The target is DNA polymerase III subunit gamma/tau from Flavobacteriales, possibly just one domain of it: MPSNHFTETDLRTEWQKFLTELKKRDIIIYSAISSFILQKKDENTIEITYPSDSAKSEFEKVRADFFNHFMHKVSHFNIAVEYKNDVTLKKEIMTKRKIFDKFAEINPVLKELDEIFKFDLS

The starting binder is a nanobody of 117 residues: QVQLVESGGGLVQSGDSLRLSCTASGRLYLPYTMGWYRQAPGKRRELVADISDDGSTNYADSVKGRFTISRDNTKDTVYLQMNSLKPEDTAVYYCNARNELFSLDYWGKGTQVTVSS

Structure prediction before any mutation:
């Protein structure tokens, strides 16, 4: 089996394509893993930085789909995966205010009501 | 690893109906186009019908108006309702699930449909 060279750009491009397709079908897994950082550590190793064990568990459900694709795409079939936990890795957190503001942008009545009643969304 | 499992084939008479089902053994986490192909002895495998993840359908001309494809994404299952069956519909029917962006292509083992006159 080949072990061809691949680049950080190959990895980043295919990861973003994967996330885009995953978002269409499974928003829960997408939300869990969209903050992961995939980096080329050496010619045969990809390092995955993840924020929590629960997020890693969600990734394991789809890991084979991504790496089977990537290995065929770059013609490298001896890639090892190493995990690195980093709890400071940013994850978008939707506050009650952020959620309300998004709905108010598409529903002017909600925006007007918020301005009148000054909802406490803490 | 996804496995596709077909059911509902059998021996029927001309004019009868059959309903084929195909279920993915694992969760399909990406958008797949699912569909049915058939192969009669001595012939090439041909598309019968497929349905994209968003519900768009395609049918072979030979089955339009007689066959209806549908899917249940909550169960990763595709169905083929075959009405007004003819002897020329006799074939092994294969389930297919495909995502072309990632070159993912899964096939079932097939189910025999035999239509006697």
């Amino acid at each position: 089996m080949p072990s061809n060279h691949f680049t950080e750009t190959d990895l980043r491009t295919e990861w973003q394509k994967f996330l885009t397709e995953l978002k269409k079908r499974d928003i829960i897994i997408y939300s869990a893993i969209s903050s992961f950082i995939l980096q080329k550590k050496d010619e045969n190793t990809i390092e995955i930085t993840y924020p929590s064990d629960s997020a890693k568990s969600e990734f394991e459900k789809v890991r084979a789909d991504f790496f089977n694709h990537f290995m065929h795409k770059v013609s490298h079939f001896n890639i090892a995966v190493e995990y690195k936990n980093d709890v400071t890795l940013k994850k978008e957190i939707m506050t009650k205010r952020k959620i309300f503001d998004k709905f108010a942008e598409i529903n002017p009545v909600l925006k007007e009501l918020d301005e009148i009643f000054k909802f406490d969304l803490s | 690893q996804v496995q596709l499992v077909e059911s509902g084939g059998g021996l029927v008479q001309s004019g009868d109906s059959l309903r084929l089902s195909c279920t993915a053994s694992g969760r399909l986490y990406l958008p797949y186009t699912m569909g049915w192909y058939r192969q009669a002895p001595g012939k090439r495998r041909e598309l019968v019908a497929d349905i994209s993840d968003d519900g768009s359908t395609n049918y072979a001309d030979s089955v339009k108006g007689r066959f209806t494809i549908s899917r249940d994404n909550t169960k990763d299952t595709v169905y083929l309702q075959m009405n007004s069956l003819k002897p020329e519909d006799t074939a092994v029917y294969y389930c297919n699930a495909r995502n072309e962006l990632f070159s993912l292509d899964y096939w079932g083992k097939g189910t025999q449909v035999t239509v006697s006159s």

The site is mostly helical. The binder's CDR1 lies against the target's F18, L22, I29 and V62, amid charged residues such as E21, R25 and the loop residue D26, while CDR3 reaches toward K17 and H69. Numbering runs sequentially along each chain, without an antibody scheme. Nothing here is measured: every structure and outcome is a prediction.

Each step makes one or more swaps in the template, the best design so far, which is initially the starting nanobody.

The binder's L28, in CDR1, hydrogen-bonds through its backbone to the target's R25, and D53, in CDR2, forms a salt bridge with the same arginine. Do L28→N and D53→E together loosen the binder's hold?

Yes, the predicted hold is much reduced, and the variant has no reliable placement on the target. Glutamate keeps the charge but reaches farther, which may misalign the bridge, though the asparagine could also be responsible.

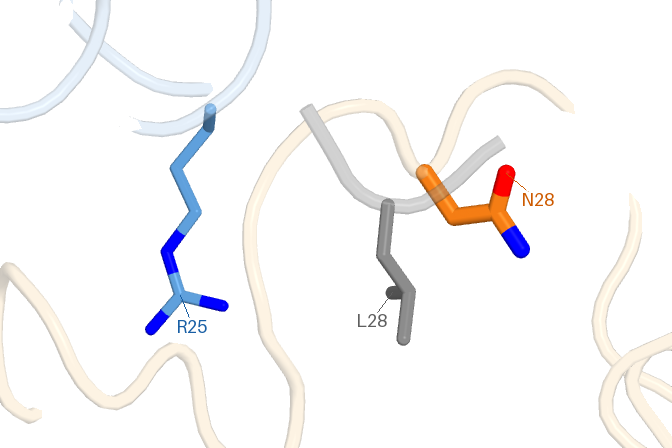
L28→N beside the target's R25, with the old side chain gray, the new one orange and target residues blue. The close-ups each come from a single predicted structure, whose polar contacts are dashed; the text follows the consensus of the predictions, so the two can differ.

In CDR3, R98 has no lasting contact with the target, while L101 rests against the target's E21. How do R98→K and L101→T alter the interaction?

The modelled interaction is essentially unaltered, so the template stays. K98 likewise makes no persistent contact, T101 still meets E21, and the binder's N99 gains a hydrogen bond to that glutamate. Position 101 apparently does not need a large hydrophobic side chain.

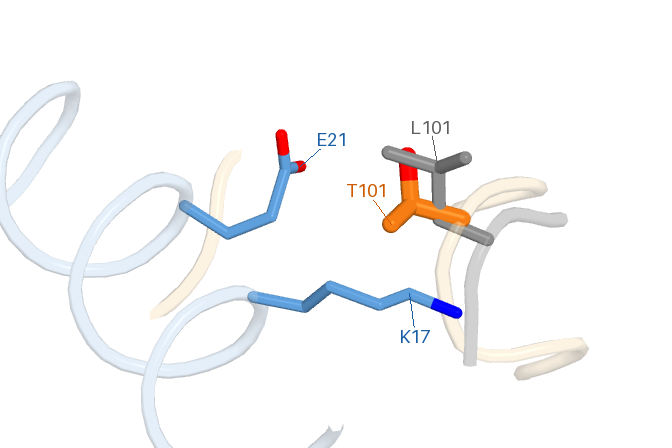
L101→T with the target's K17 and E21.

The binder's L30, in CDR1, nestles against the target's F18, E21 and L22, its backbone bonded to R25. Does L30→W, combined with L101→R next to E21, impair binding?

Yes, predicted binding is severely impaired, and no dependable arrangement emerges. Tryptophan may be too bulky for the space leucine fills. Arginine could pair with E21 but also brings positive charge near K17 and R25, so either swap may be at fault.

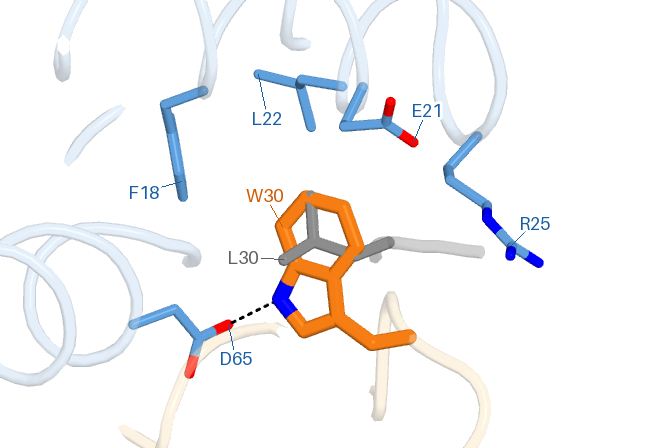
L30→W among the target's F18, E21, L22 and R25.

The ring of the binder's Y29, in CDR1, lies on the target's I29, K61 and V62. Which binds more strongly, Y29→K or the template?

The template is predicted to bind more strongly, and the variant's position is uncertain. Lysine probably covers the hydrophobic I29 and V62 less well than a ring does, and it places a like charge near K61.

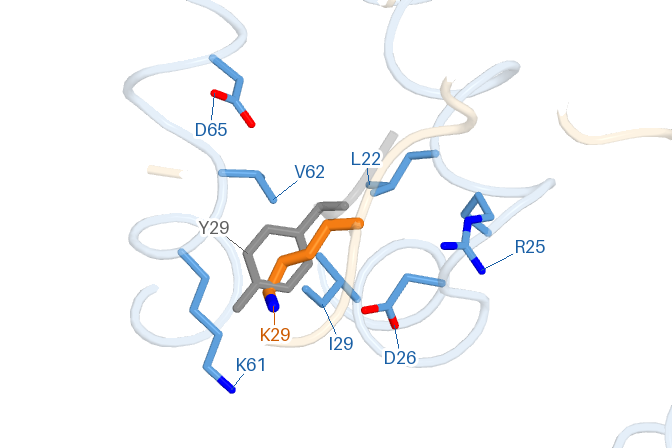
Y29→K near the target's I29, K61 and V62.

Would you expect D53→R, at the binder's salt bridge with the target's R25, to destabilise the complex?

Yes, the complex is predicted to be greatly destabilised, with no well-defined binding mode. Reversing the charge likely turns attraction to R25 into repulsion, with the target's K24 also nearby.

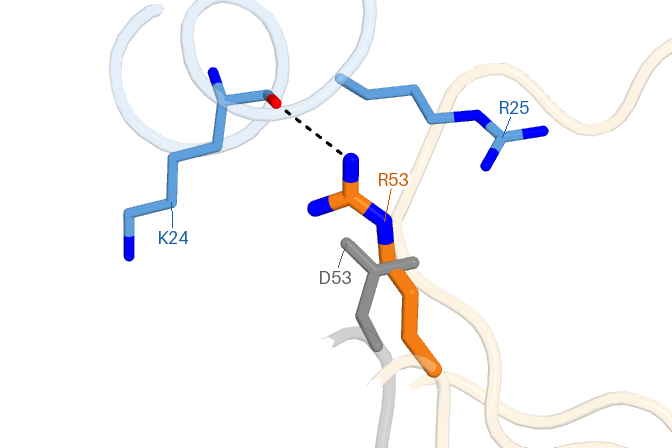
D53→R with the target's K24 and R25.

The binder's F102, in CDR3, sits against the target's K17, F18, E21 and H69. Does F102→H, together with D53→N at the bridge to R25, reduce the hold?

Yes, the computed hold falls sharply, and the binder's placement becomes unreliable. Asparagine removes the charge facing R25, and histidine puts a more polar ring beside F18. Either could be costly.

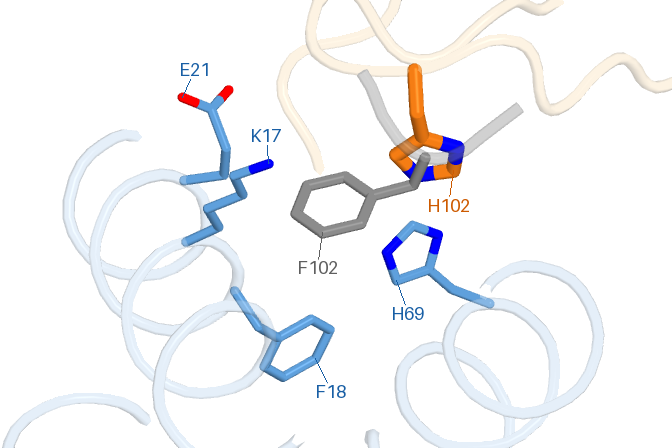
F102→H, laid onto the earlier design's pose, with the target's K17, F18, E21 and H69.

Next to L30, which occupies the target's F18 and L22 patch, the binder's P31 touches the target's E21 and K24. What do L30→K and P31→R do to the interaction?

The predicted interaction is greatly diminished, leaving no trustworthy picture of the contacts. The pair trades nonpolar side chains for positive charges near K24 and R25 and gives up proline's rigidity, any of which might unseat CDR1.

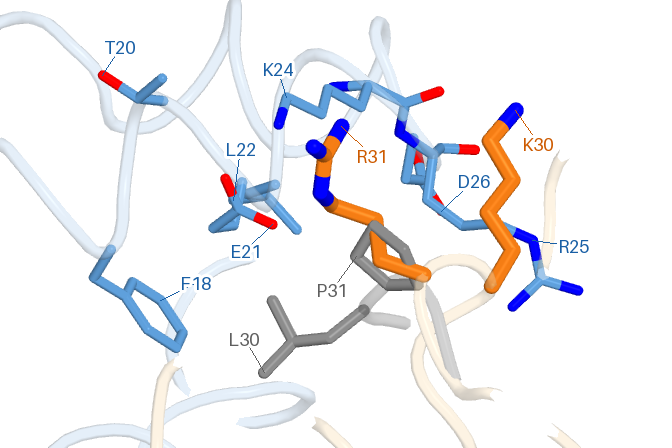
L30→K and P31→R, laid onto the earlier design's pose, near the target's F18, L22, K24 and R25.

Do L30→V and L101→A, which shorten the binder's side chains at the target's F18 and L22 and at its E21 respectively, impair binding?

Yes, predicted binding is impaired, and the variant does not settle convincingly on the site. Valine may be too short to fill leucine's place. Since position 101 has already accepted a smaller residue, suspicion falls more on position 30, though neither swap is isolated.

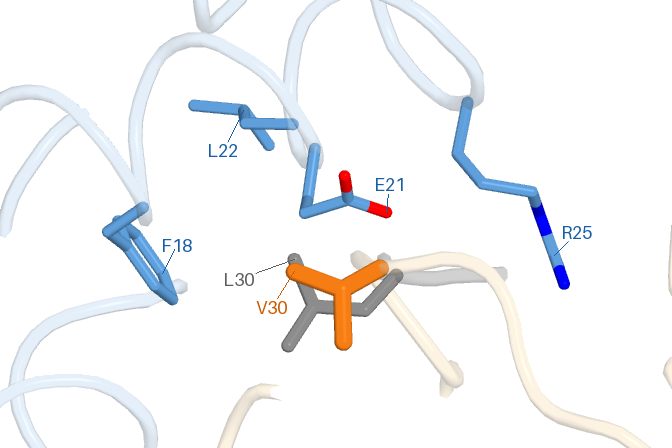
L30→V with the target's F18, E21, L22 and R25.

The binder's R27, in CDR1, forms a salt bridge with the target's D26, and L101 leans on E21. How does R27→F with L101→M compare with the template?

The template appears far stronger in the prediction, and the variant's orientation is unresolved. Phenylalanine cannot pair with aspartate, a plausible cause, but the methionine may contribute.

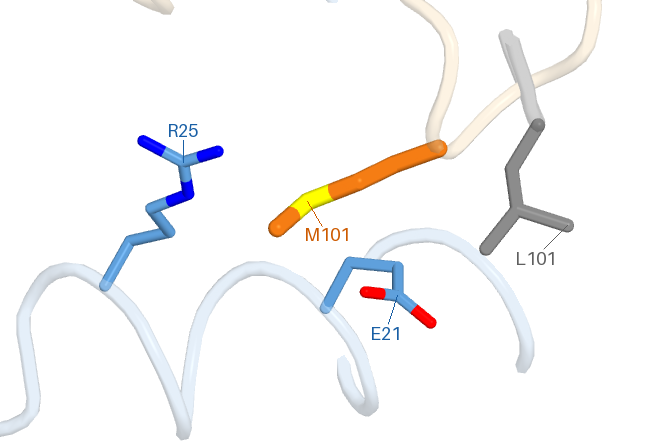
L101→M beside the target's E21 and R25.

L101 borders the target's E21, and its neighbour F102 covers the target's K17, F18, E21 and H69. Would you expect L101→S with F102→L to destabilise the complex?

No, the complex is predicted to be greatly stabilised, and this variant becomes the template. S101 stays against E21, while L102 keeps phenylalanine's partners and adds a backbone hydrogen bond to H69. Elsewhere, the binder's N99 bonds to E21, L30 reaches the target's D65, and L104 meets the target's N68. Smaller side chains may let CDR3 sit closer while keeping F18 covered, but the credit belongs to the pair.

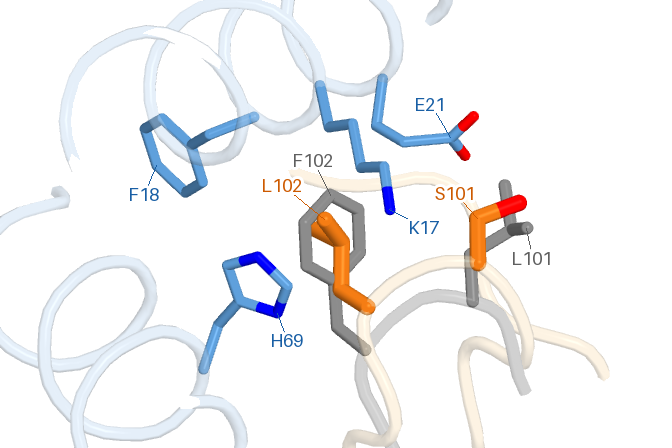
L101→S and F102→L with the target's K17, F18, E21 and H69.

In this template, the binder's L104, in CDR3, rests on the target's N68 and H69. Does L104→N weaken the hold?

No, the predicted hold becomes firmer, and the swap is carried forward. N104 hydrogen-bonds to the backbone of the target's D65 and still touches H69. The binder's L102 gives up its backbone bond to H69, but S103 now bonds to that histidine through both backbone and side chain, and N99 packs against E21. An amide probably suits this polar surface better than leucine, which has no side-chain bonds to offer.

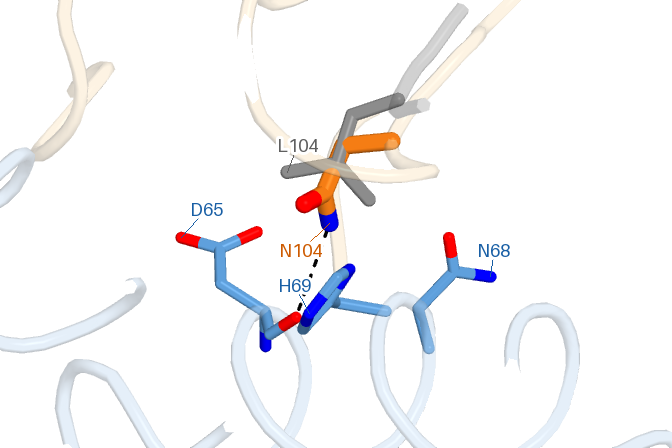
L104→N with the target's D65, N68 and H69.

The binder's Y29 covers the target's I29, K61 and V62, while Y106, in CDR3, hydrogen-bonds to the target's D65 and lies against N68. How do Y29→F and Y106→I alter the interaction?

The modelled interaction is diminished. F29 retains tyrosine's partners, but I106 loses regular contact with the target. The binder's L30 also leaves D65, and S103 loses its side-chain hold on H69. The loss of Y106 looks the likelier cause, although the missing hydroxyl at position 29 could matter too.

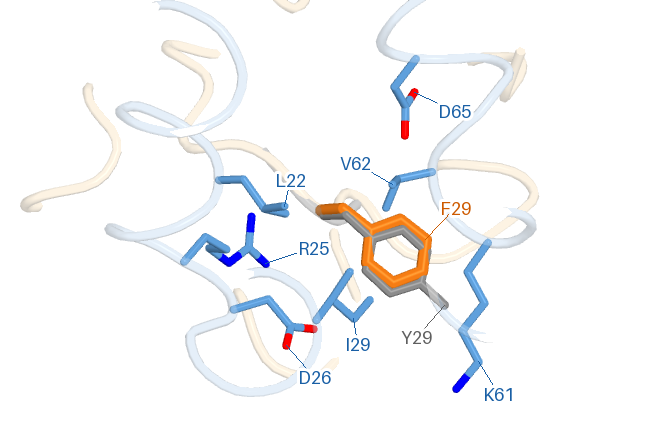
Y29→F with the target's I29, K61, V62 and D65.

Does P31→S, replacing the binder's proline against the target's E21 and K24, impair binding?

Yes, computed binding is impaired. S31 only grazes the target's R25, and the binder's L28 loses its backbone bond to that arginine. Proline probably both supplies a packing surface and keeps CDR1 in shape.

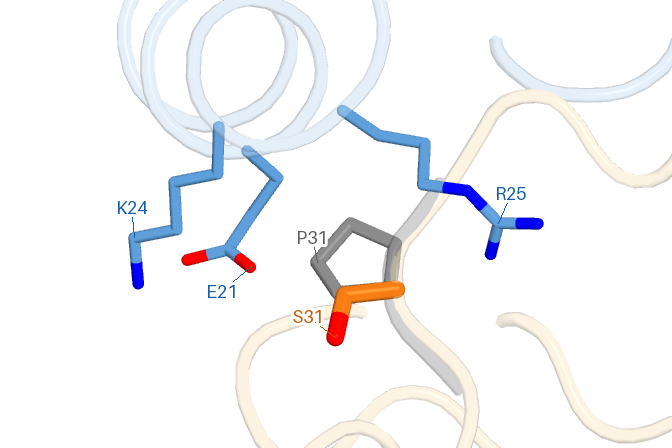
P31→S near the target's E21, K24 and R25.

The binder's S103 bonds to and packs against the target's H69, and Y106 engages the target's D65 and N68. Which binds more strongly, S103→N with Y106→Q or the template?

The template is expected to be stronger. N103 keeps the backbone bond and packing at H69 and reaches the target's K73, but lacks serine's side-chain bond. Q106 finds no lasting partner, and N104 loses its bond to D65. Both replacements for Y106 drop out of contact, suggesting that tyrosine's reach and hydroxyl matter, though neither is tested alone.

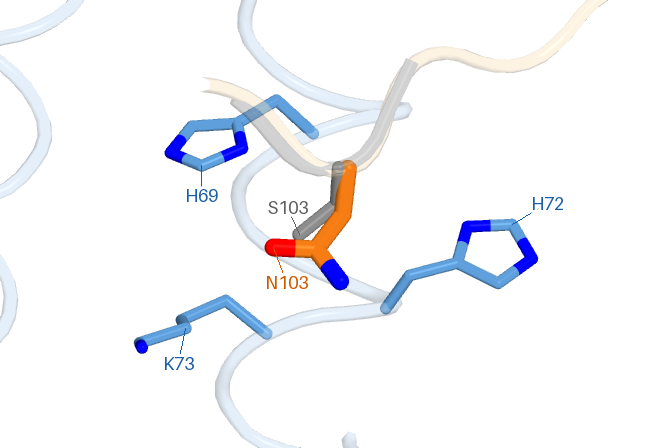
S103→N with the target's H69, H72 and K73.

Would you expect L102→I, at the binder's contact with the target's K17, F18, E21 and H69, to destabilise the complex?

Yes, the modelled complex is less stable. I102 keeps F18, E21 and H69 but no longer touches K17. The binder's S103 and N104 gain bonds to the target's H69 backbone and N68 respectively, yet S101 loses its bond to E21, L30 leaves D65 and Y106 no longer lies on N68. Branching closer to the backbone may shift the loop enough to outweigh the new bonds.

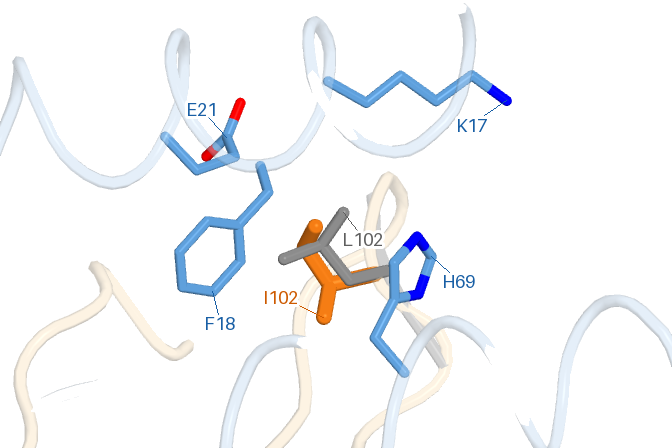
L102→I with the target's K17, F18, E21 and H69.

The binder's L28 engages the target's R25 through its backbone. Does L28→F reduce the hold?

No, the predicted hold is about the same, and the template is retained. F28 merely brushes R25 and the binder's D53 loses its salt bridge there, while S103 gains a bond to the backbone of the target's H69. These changes may offset one another. The bridge itself seems dispensable here, so the earlier cost of D53→R may owe more to repulsion.

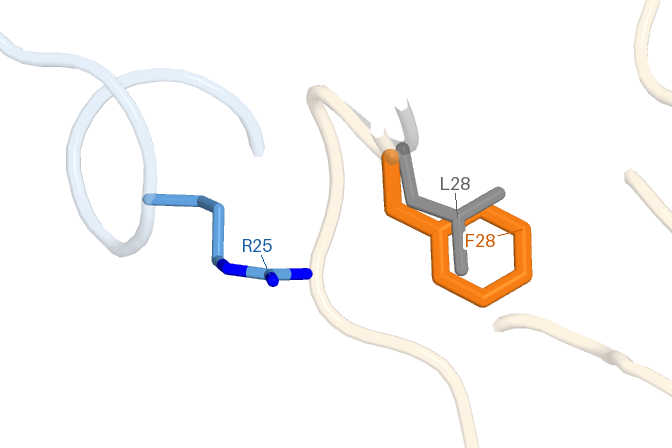
L28→F beside the target's R25.

The binder's Y32, in CDR1, makes only glancing contact with the target's D65. What does Y32→H do to the interaction?

The predicted interaction is greatly diminished. H32 skims the target's R25 instead, and P31 also comes to rest on that arginine. In CDR3, S103 loses its side-chain bond and packing at H69, and Y106 slips off N68. Tyrosine's faint contact does not explain so large a loss; it may help support the loops from within the binder.

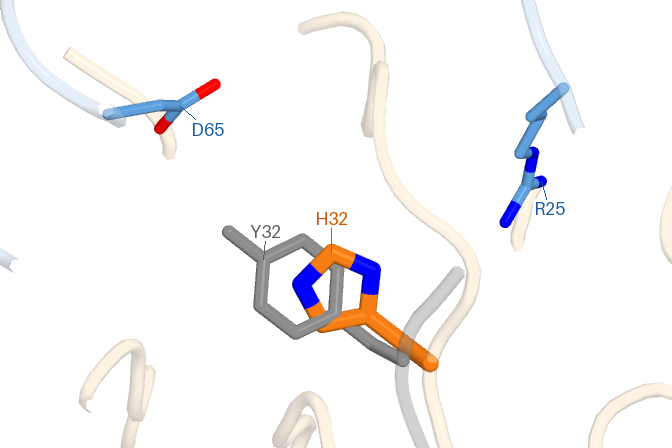
Y32→H with the target's R25 and D65.

The best design overall carries L101→S, F102→L and L104→N. It is predicted to bind far better than the starting nanobody, with a confidently modelled interface: QVQLVESGGGLVQSGDSLRLSCTASGRLYLPYTMGWYRQAPGKRRELVADISDDGSTNYADSVKGRFTISRDNTKDTVYLQMNSLKPEDTAVYYCNARNESLSNDYWGKGTQVTVSS

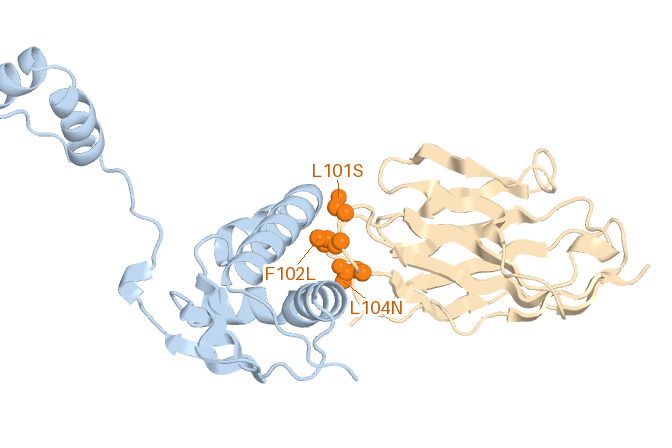
The whole final complex, with the target pale blue, the binder pale orange and side chains that differ from the start as orange spheres.

For this target, the predictions favor keeping the binder's CDR1 intact: an aromatic ring at 29 over the target's I29 and V62, leucine at 30 against F18 and L22, proline at 31 and tyrosine at 32. Position 28 tolerates another hydrophobic residue. The binder's R27 complements the target's D26, while D53 and the framework residue D76 complement R25.

In CDR3, they favor a small polar residue at 101 alongside N99 at the target's E21, and leucine at 102 against F18. Hydrogen-bonding side chains suit the polar stretch from D65 to H69, with serine at 103, asparagine at 104 and tyrosine at 106.

They argue against positive charge at 29 or 53 and isoleucine at 102. Replacing R27, L30 or Y106 also looks risky, though that evidence comes only from paired swaps.